Designing a minibinder against a Rhodospirillum rubrum thiol-disulfide interchange protein

The target is a thiol-disulfide interchange protein from Rhodospirillum rubrum, possibly a single domain of it: MALVLGLAACKPEEAGRAGAKAPDLAALTLEGTPTSLRDHAGRVVVVNFWLGGCAPCLTEMPALEAFHRGWADKGVDLMAINVGGNAQIVRKAITDVDATFPFLVDELSLTASRYEVAVFPTTLVIDRQGIVRARFAGEMKDQVLAQAVLPLL

The starting design is a 76-residue minibinder: QSYYEKKEKKQKIKQFLWGYSDKFSKKEKEKIIKKIVGNEKDYKKFKSFKEKNKKNYGNYDKMEEKFLEFIKEILK

Predicted complex (target, then binder):
């Protein structure tokens, strides 16, 4: 990250706000495998933060799946990060969710802390250079993600 | 301790190790996990370390520094 406004001699600040370099993931797959944004280099990444027991989080998941099916082959990755739960809790919470995008576990809230996420659900759009380009708090509405990712392709 | 209890402890330590340090190889990380999971005293220290540093979770450099200090202490 050589080009951060006047900070060429310092490490760029990472944050979950628009214009900042996205912090790395500190989350595990449901199988317990570590994850990293480096696994998604060169792609637009959409990260959804949610909680177990969060009705609007679950209510929006069909819209997230429709987005995923429409955009995955166009260089866009979507992942849903549960904050505070473990793999067992997540598996139970998504039993009736017909989703094909991956779920990750942020049991200790490390990822949520790095991204400064305190309202759920929250969804972020990260461009191909790893920069946060959009952040949406609350239940996802139709077309919002599509409109956010299209200019970044 | 039961298989599931060990697995739960392992996942929490793993999140920290991969989340806050790239200074250790995969083998070194697994060795650290086994050390902390296999010793109740060390796991209790890890729990205390997490609580003491929770407000700093969003500051990668500070947490990495504190975590490396913690690991050095555990490995003494």
């Amino acid at each position: 990250m050589a080009l951060v406004l006047g900070l060429a001699a310092c490490k760029p600040e990472e944050a979950g706000r628009a214009g900042a370099k996205a912090p790395d993931l500190a989350a595990l797959t449901l199988e317990g495998t570590p994850t990293s944004l480096r696994d998604h280099a060169g792609r637009v990444v959409v990260v959804n933060f949610w909680l177990g027991g969060c009705a609007p989080c679950l209510t929006e998941m069909p819209a997230l799946e429709a987005f995923h099916r429409g955009w995955a082959d166009k260089g866009v990755d979507l992942m849903a990060i549960n904050v505070g739960g473990n793999a067992q809790i997540v598996r139970k919470a998504i039993t009736d969710v017909d989703a094909t995008f991956p779920f990750l576990v942020d049991e200790l809230s490390l990822t949520a802390s790095r991204y400064e996420v305190a309202v759920f659900p929250t969804t972020l759009v990260i461009d191909r250079q790893g920069i946060v380009r959009a952040r949406f708090a609350g239940e996802m509405k139709d077309q919002v993600l599509a409109q956010a990712v299209l200019p970044l392709l | 301790q039961s298989y599931y209890e060990k697995k739960e402890k392992k996942q929490k330590i793993k999140q920290f190790l991969w989340g806050y340090s790239d200074k250790f190889s995969k083998k070194e990380k697994e060795k650290i996990i086994k050390k902390i999971v296999g010793n109740e005293k060390d796991y209790k220290k890890f729990k205390s370390f997490k609580e003491k540093n929770k407000k700093n979770y969003g500051n990668y450099d500070k947490m990495e520094e504190k975590f490396l200090e913690f690991i050095k202490e555990i490995l003494k």

Every structure and outcome here comes from a computer prediction, not from a laboratory measurement.

The first step changes the binder's glutamine 11 to tyrosine, glycine 19 to valine, and tyrosines 57 and 60 to leucine. The result is a large predicted loss. In the starting design, these positions meet the target's Leu28, Arg114, Leu110 and Arg114, respectively. The variant cannot be placed reliably, so no single substitution can be blamed.

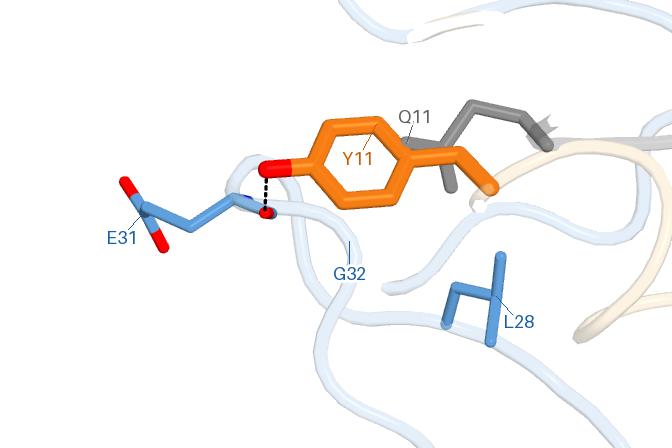
Glutamine 11 to tyrosine, with the old side chain in gray, the new one in orange and the target's Leu28, Glu31 and Gly32 in blue. In every panel, a dashed line is a polar contact in that particular model; the discussion ignores those that don't recur across predictions.

Changing tyrosine 20 to isoleucine, in the binder's first helix, is predicted to weaken binding. The tyrosine rests against the target's Leu110, while isoleucine makes no lasting contact, and the binder's Lys12 and Lys14 lose some packing too. The shorter side chain probably lacks the reach.

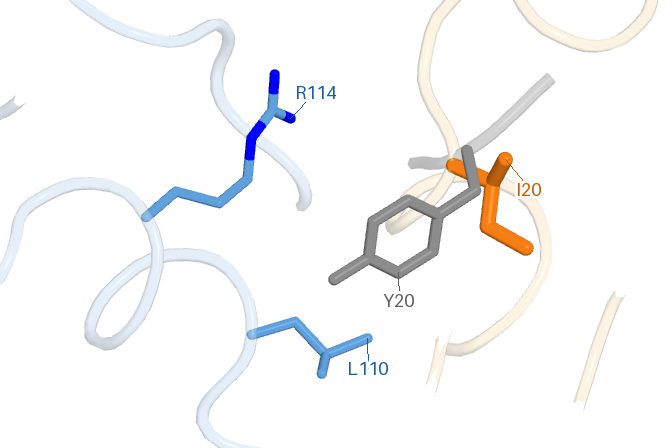
Tyrosine 20 to isoleucine, with the target's Leu110 and Arg114.

Next, glutamine 15 goes to leucine, tryptophan 18 to valine, tyrosine 20 to methionine and tyrosine 57 to aspartate. This is computed to be highly unfavorable, and the binding mode becomes uncertain. The binder's Gln15 hydrogen-bonds to the target's Asp106 and the backbone of Ala26 and Leu108, which a leucine side chain cannot do. However, aromatic rings that lie against the target's Pro34 and Leu110 disappear as well.

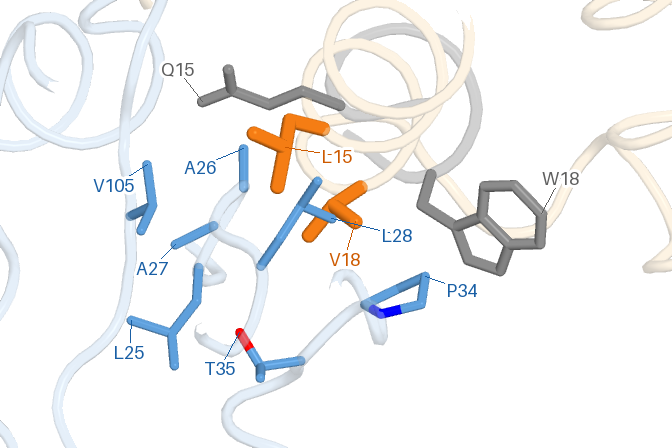
Glutamine 15 to leucine and tryptophan 18 to valine, overlaid on the earlier pose, near the target's Ala26, Leu28 and Pro34.

Glutamate 8 to glutamine, in the first helix, is predicted to strengthen binding, and this variant becomes the current lead. The glutamate has no stable contact, and the glutamine only grazes the target's Asn86, so contacts explain little. Removing a negative charge in the vicinity of the target's Glu107 may help.

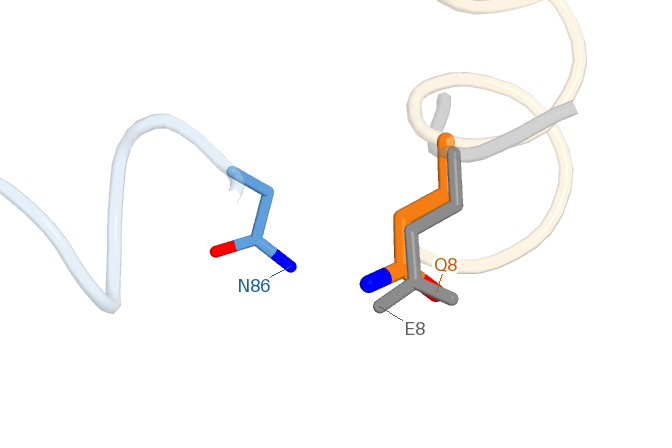
Glutamate 8 to glutamine, with the target's Asn86.

Changing glutamine 11 to isoleucine, lysine 12 to glutamine and aspartate 61 to serine brings a large predicted loss. The binder's Ile11 still meets the target's Leu28 and adds Gly32, while position 61 stays off the target. At position 12, a salt bridge to the target's Glu107 becomes a neutral hydrogen bond, a plausible cost that this step does not isolate.

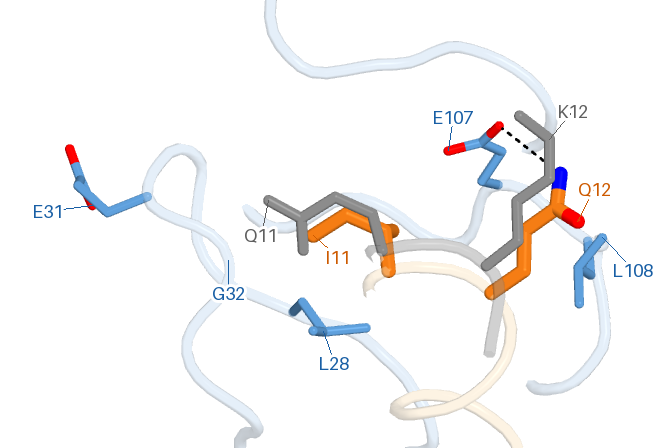
Lysine 12 to glutamine and glutamine 11 to isoleucine, with the target's Leu28, Gly32, Glu107 and Leu108.

The following step takes phenylalanine 16 to methionine, tryptophan 18 to tyrosine and tyrosine 57 to phenylalanine. Binding is predicted to weaken sharply. The binder's Tyr18 keeps the contact with the target's Pro34, but positions 16 and 57 both let go of the target's Leu110 and touch only Leu108. Thinner hydrophobic cover on Leu110 may contribute.

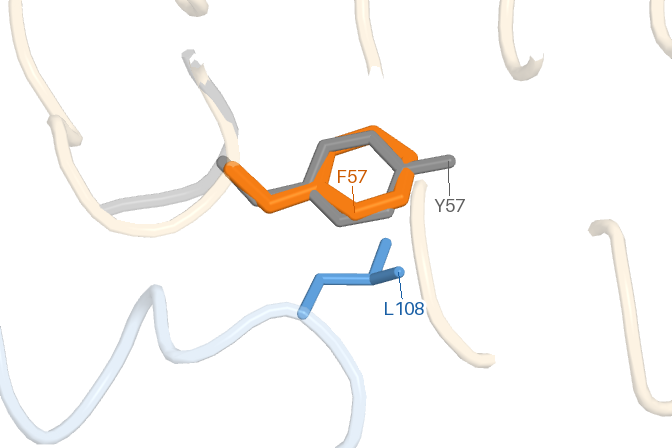
Tyrosine 57 to phenylalanine, with the old binder overlaid on the new pose, beside the target's Leu108.

Lysine 12 to glutamine, tyrosine 20 to tryptophan and lysine 50 to glutamate are together computed to be very unfavorable. The binder's Trp20 reaches the target's Leu110 and Arg114, yet the salt bridge to the target's Glu107 is gone again. The binder's Glu50 also puts a negative charge against the target's Leu108, next to that glutamate. Both charge changes could suit this acidic loop poorly.

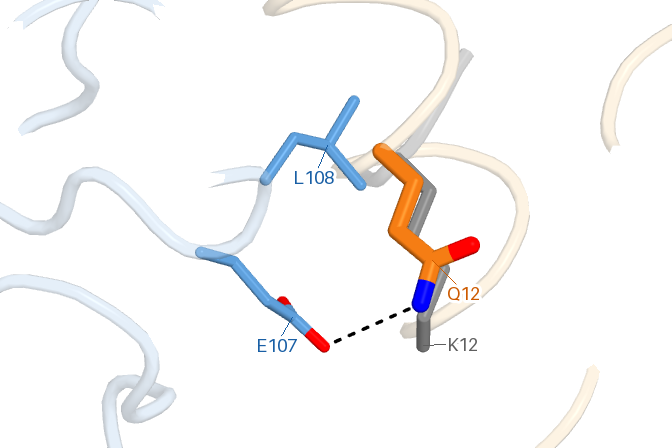
Lysine 12 to glutamine, with the target's Glu107 and Leu108.

On its own, tryptophan 18 to tyrosine produces a large predicted loss. The tryptophan lies against the target's Pro34, a common pairing of an aromatic face with a proline ring, and the variant has no dependable pose. Since tyrosine makes that same contact in an earlier step, its effect may depend on the surrounding binder residues.

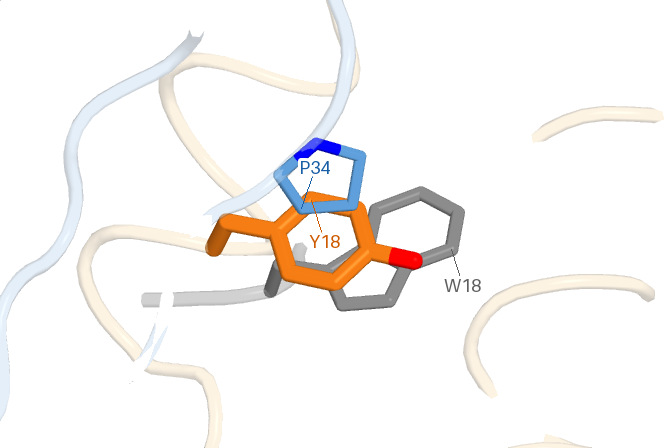
Tryptophan 18 to tyrosine, with the target's Pro34.

Combining lysine 14 to arginine, tryptophan 18 to tyrosine, aspartate 22 to glutamate and serine 48 to asparagine is predicted to weaken binding. The binder's Arg14 and Tyr18 both touch the target's Pro34, but the lysine's hydrogen bond to the backbone of the target's Gly32 is lost. The binder's Glu22, in a loop, gains a salt bridge with the target's Arg38 while approaching the like charge of Asp24. Position 48 stays clear of the target.

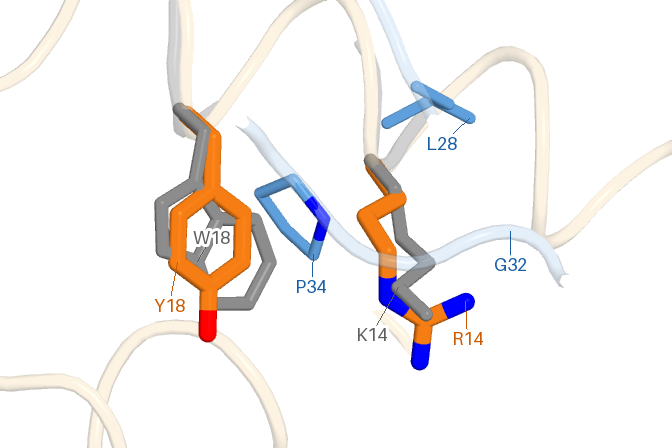
Lysine 14 to arginine and tryptophan 18 to tyrosine, with the target's Leu28, Gly32 and Pro34.

With lysine 12 to arginine, phenylalanine 16 to glutamate and tyrosine 20 to leucine, the predicted loss is severe, and no clear binding mode emerges. The binder's Phe16 normally covers the target's Leu108 and Leu110. Burying a carboxylate between leucines would be costly, making it a likely suspect among these substitutions.

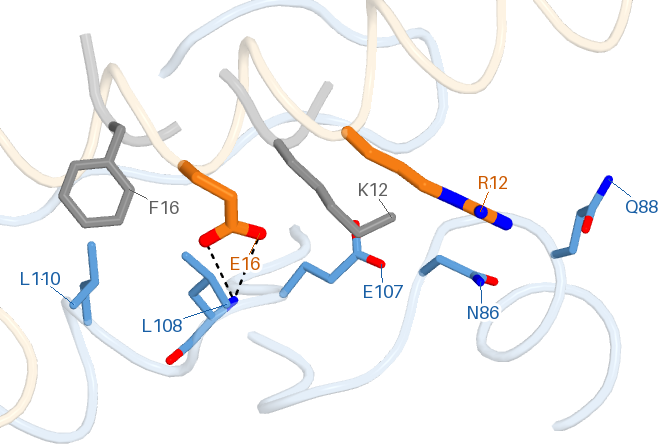
Phenylalanine 16 to glutamate and lysine 12 to arginine, near the target's Glu107, Leu108 and Leu110.

Tryptophan 18 to tyrosine, glycine 19 to alanine and tyrosine 57 to phenylalanine give a predicted gain, and all three pass into the current lead. Each position keeps its target partner: Pro34, Arg114 (through a backbone hydrogen bond) and Leu110, respectively. The binder's Gln15 adds contact with the target's Leu28 and a hydrogen bond to the backbone of Glu107. Alanine favors a helix more than glycine does and may steady the first helix, but its share is not isolated. The tyrosine that fares badly alone is tolerated in this company.

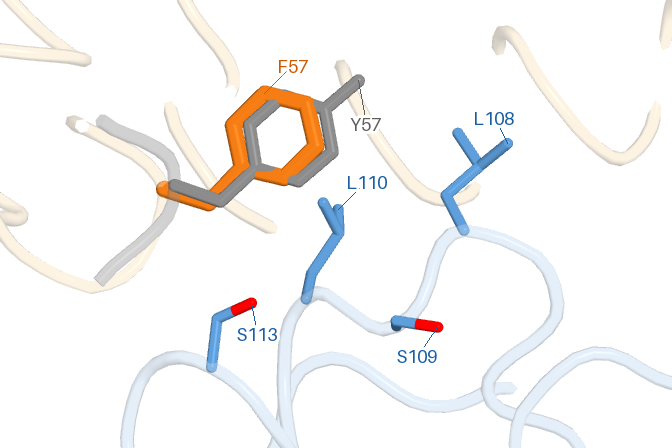
Tyrosine 57 to phenylalanine, with the target's Leu108, Ser109, Leu110 and Ser113.

Alanine 19 to valine is predicted to weaken binding greatly. Valine touches the target's Ala26 and Leu110, but the backbone hydrogen bond to Arg114 disappears, and the binder's Gln15 loses its packing against the target's Leu108. A branched side chain seems too bulky where the helix runs this close to the target.

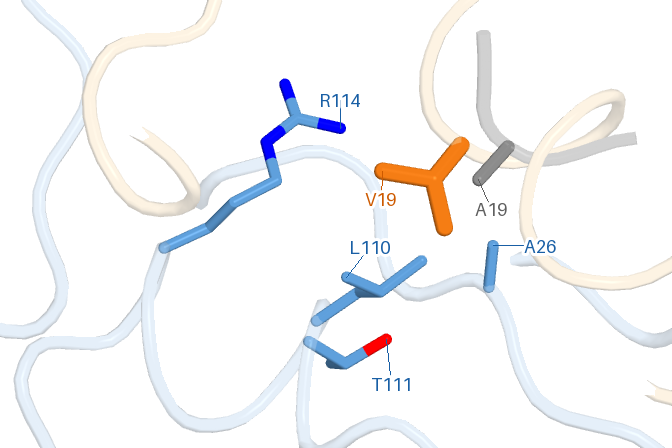
Alanine 19 to valine, with the target's Ala26, Leu110, Thr111 and Arg114.

The next step changes glutamine 11 to aspartate, lysine 50 to valine, asparagine 56 to tyrosine and glycine 58 to alanine. It is computed to be favorable, so the current lead takes on all four. The binder's Asp11 sits against the target's Leu28, which the glutamine only brushes in the preceding lead. Val50 of the binder gives up contact with the target's Leu108, its Tyr56 stays off the target, and its Ala58 still skims the target's Ser113 and Arg114. Meanwhile, the binder's Lys14 picks up the target's Leu28, and its Phe57 picks up Ser113. The fit may be snugger, though no one substitution can claim the credit.

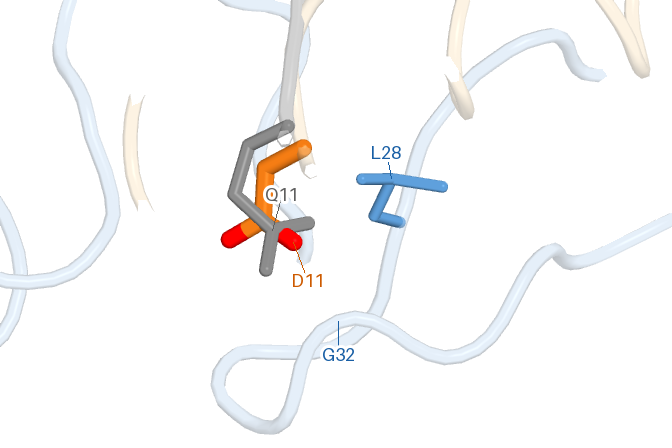
Glutamine 11 to aspartate, with the target's Leu28 and Gly32.

A large predicted loss follows from tyrosine 4 to serine, glutamine 15 to leucine, phenylalanine 16 to leucine and tyrosine 18 to phenylalanine. The variant's position on the target is unresolved. The binder's Tyr4 had hydrogen-bonded to the target's Gln88, and the polar network of its Gln15 is removed again, although the smaller side chain at 16 could also matter.

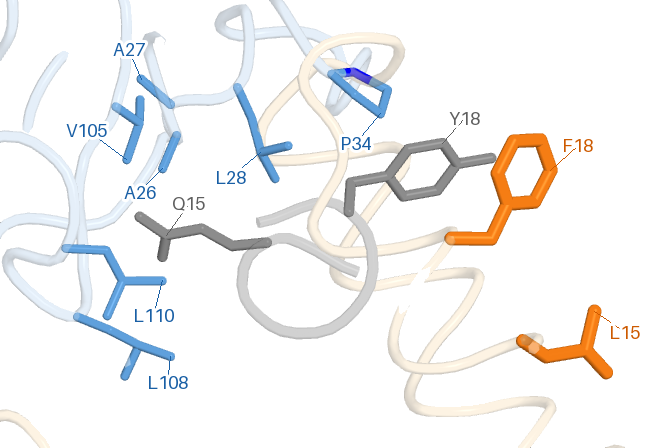
Glutamine 15 to leucine and tyrosine 18 to phenylalanine, overlaid on the earlier pose, near the target's Ala26, Pro34 and Leu108.

Lysine 14 to phenylalanine is computed to be unfavorable. The ring keeps contact with the target's Pro34, but loses Leu28 and cannot replace the hydrogen bond to the Gly32 backbone. The binder's Phe16 and Tyr20 also slip off the target's Leu110. Lysine probably suits this loop because it offers both a nonpolar stalk and a polar tip.

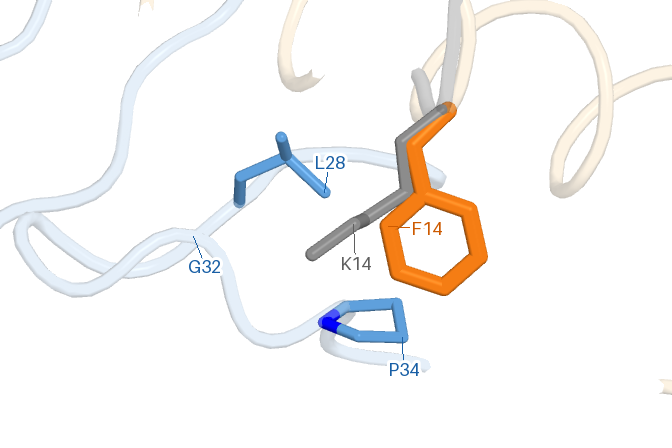
Lysine 14 to phenylalanine, with the target's Leu28, Gly32 and Pro34.

Lysine 7 to glutamate, lysine 12 to arginine, phenylalanine 16 to methionine and isoleucine 32 to valine leave predicted binding about the same, and are not carried forward. The binder's Arg12 preserves the salt bridge to the target's Glu107. Its Met16 again misses the target's Leu110, but its Ala19 now touches that leucine, perhaps compensating. Neither Glu7 nor Val32 of the binder engages the target.

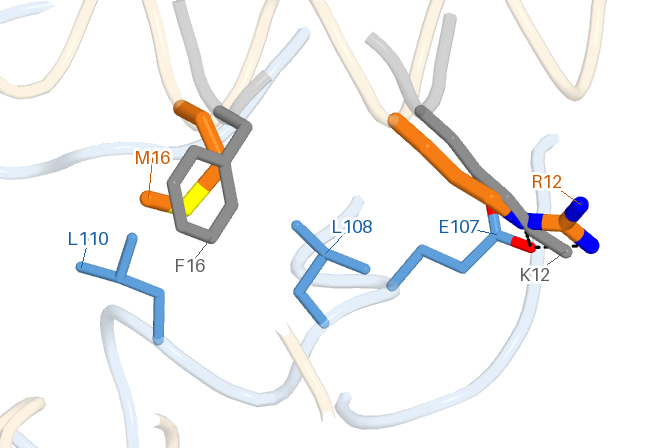
Lysine 12 to arginine and phenylalanine 16 to methionine, with the target's Glu107, Leu108 and Leu110.

Binding is predicted to weaken drastically with lysine 7 to arginine, lysine 12 to valine, alanine 19 to glutamate and tyrosine 20 to glycine. The binder's Arg7 hydrogen-bonds to the backbone of the target's Glu31, and its Glu19 trades the backbone hydrogen bond to the target's Arg114 for a salt bridge. Those gains apparently cannot offset the rest: Val12 of the binder cannot pair with the target's Glu107, and its Gly20 has no side chain to offer the target's Leu110.

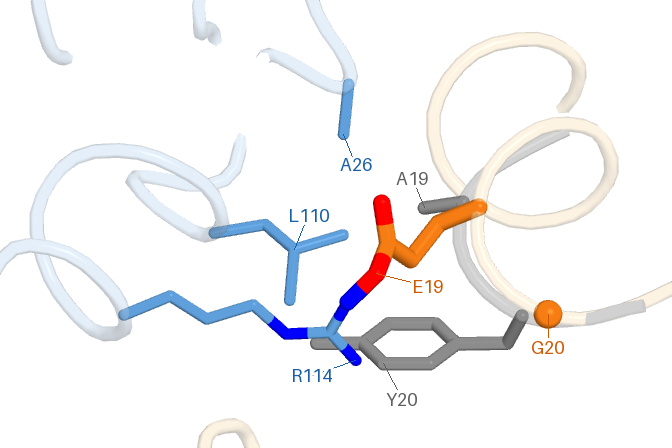
Alanine 19 to glutamate and tyrosine 20 to glycine, with the target's Ala26, Leu110 and Arg114.

Aspartate 11 to serine, lysine 12 to methionine, phenylalanine 16 to proline and phenylalanine 57 to tyrosine are computed to be strongly unfavorable, with no trustworthy pose. Proline would be expected to disrupt the first helix where it faces the target's Leu108 and Leu110, and methionine lacks the charge to pair with the target's Glu107. The separate effects remain unknown.

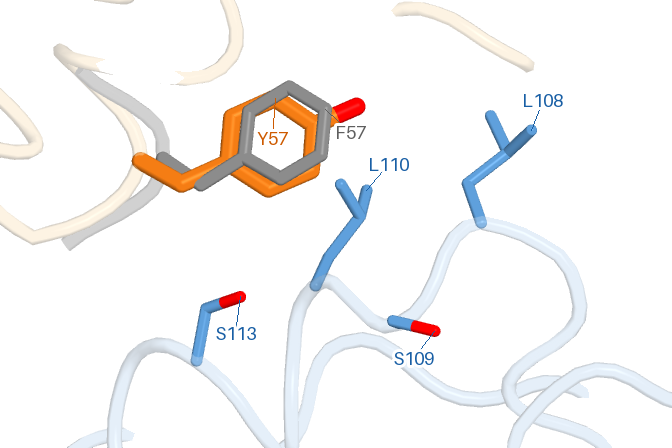
Phenylalanine 57 to tyrosine, overlaid on the earlier pose, with the target's Leu108, Ser109, Leu110 and Ser113.

Tyrosine 4 to phenylalanine, lysine 14 to serine, phenylalanine 57 to alanine and tyrosine 60 to glutamate add up to a predicted loss. The binder's Glu60 forms a salt bridge with the target's Arg114, and the backbone of its Ala57 hydrogen-bonds there too. However, position 4 loses the target's Gln88, position 14 loses Leu28 and Gly32, and position 57 loses Leu110, which together seem to outweigh the additions.

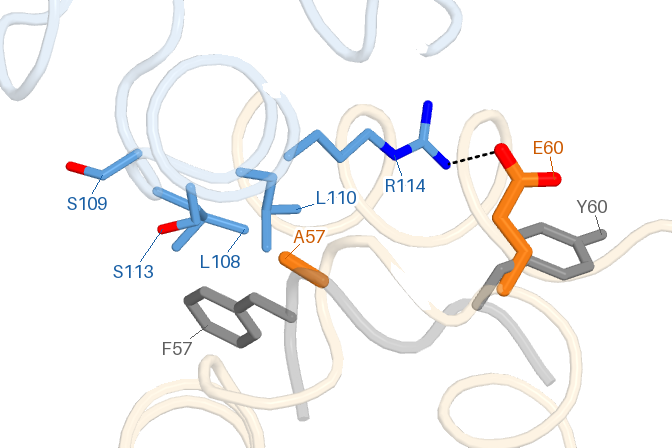
Phenylalanine 57 to alanine and tyrosine 60 to glutamate, with the target's Leu110, Ser113 and Arg114.

The best design is therefore the current lead, carrying Gln8, Asp11, Tyr18, Ala19, Val50, Tyr56, Phe57 and Ala58. Its interface is confidently modelled, and it is predicted to bind far more strongly than the starting design.

Its sequence is: QSYYEKKQKKDKIKQFLYAYSDKFSKKEKEKIIKKIVGNEKDYKKFKSFVEKNKKYFANYDKMEEKFLEFIKEILK

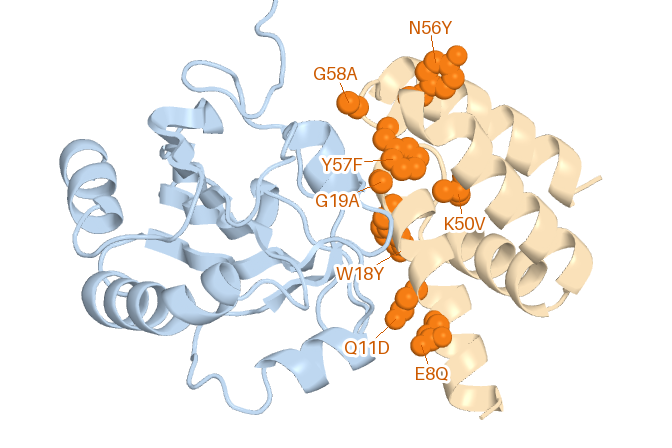
The final complex, with the target in pale blue, the binder in pale orange and side chains that differ from the start as orange spheres.

For this target, the predictions favor an interface carried mostly by the binder's first helix. At its center, the binder's Gln15 hydrogen-bonds to the target's Asp106 and nearby backbone. Binder position 12 favors a positive charge for the target's Glu107, and position 14 a lysine for Leu28, Gly32 and Pro34. The target's Leu108 and Leu110 favor large hydrophobic partners, supplied by binder positions 16 and 20 and by position 57 in the third helix. Binder position 18 favors an aromatic ring against the target's Pro34, with tyrosine doing well only in the right company, and position 19 favors a small residue whose backbone can meet the target's Arg114. Toward the edge, the predictions favor glutamine over glutamate at binder position 8, and the binder's Tyr4 and Asp11 meet the target's Gln88 and Leu28.

The predictions argue against bulk at binder position 19, isoleucine at 20 and phenylalanine at 14. Less certainly, since these changes come only in combinations, they disfavor leucine at 15, a neutral residue at 12, a charge or proline at 16, and giving up existing contacts for new salt bridges to the target's Arg114.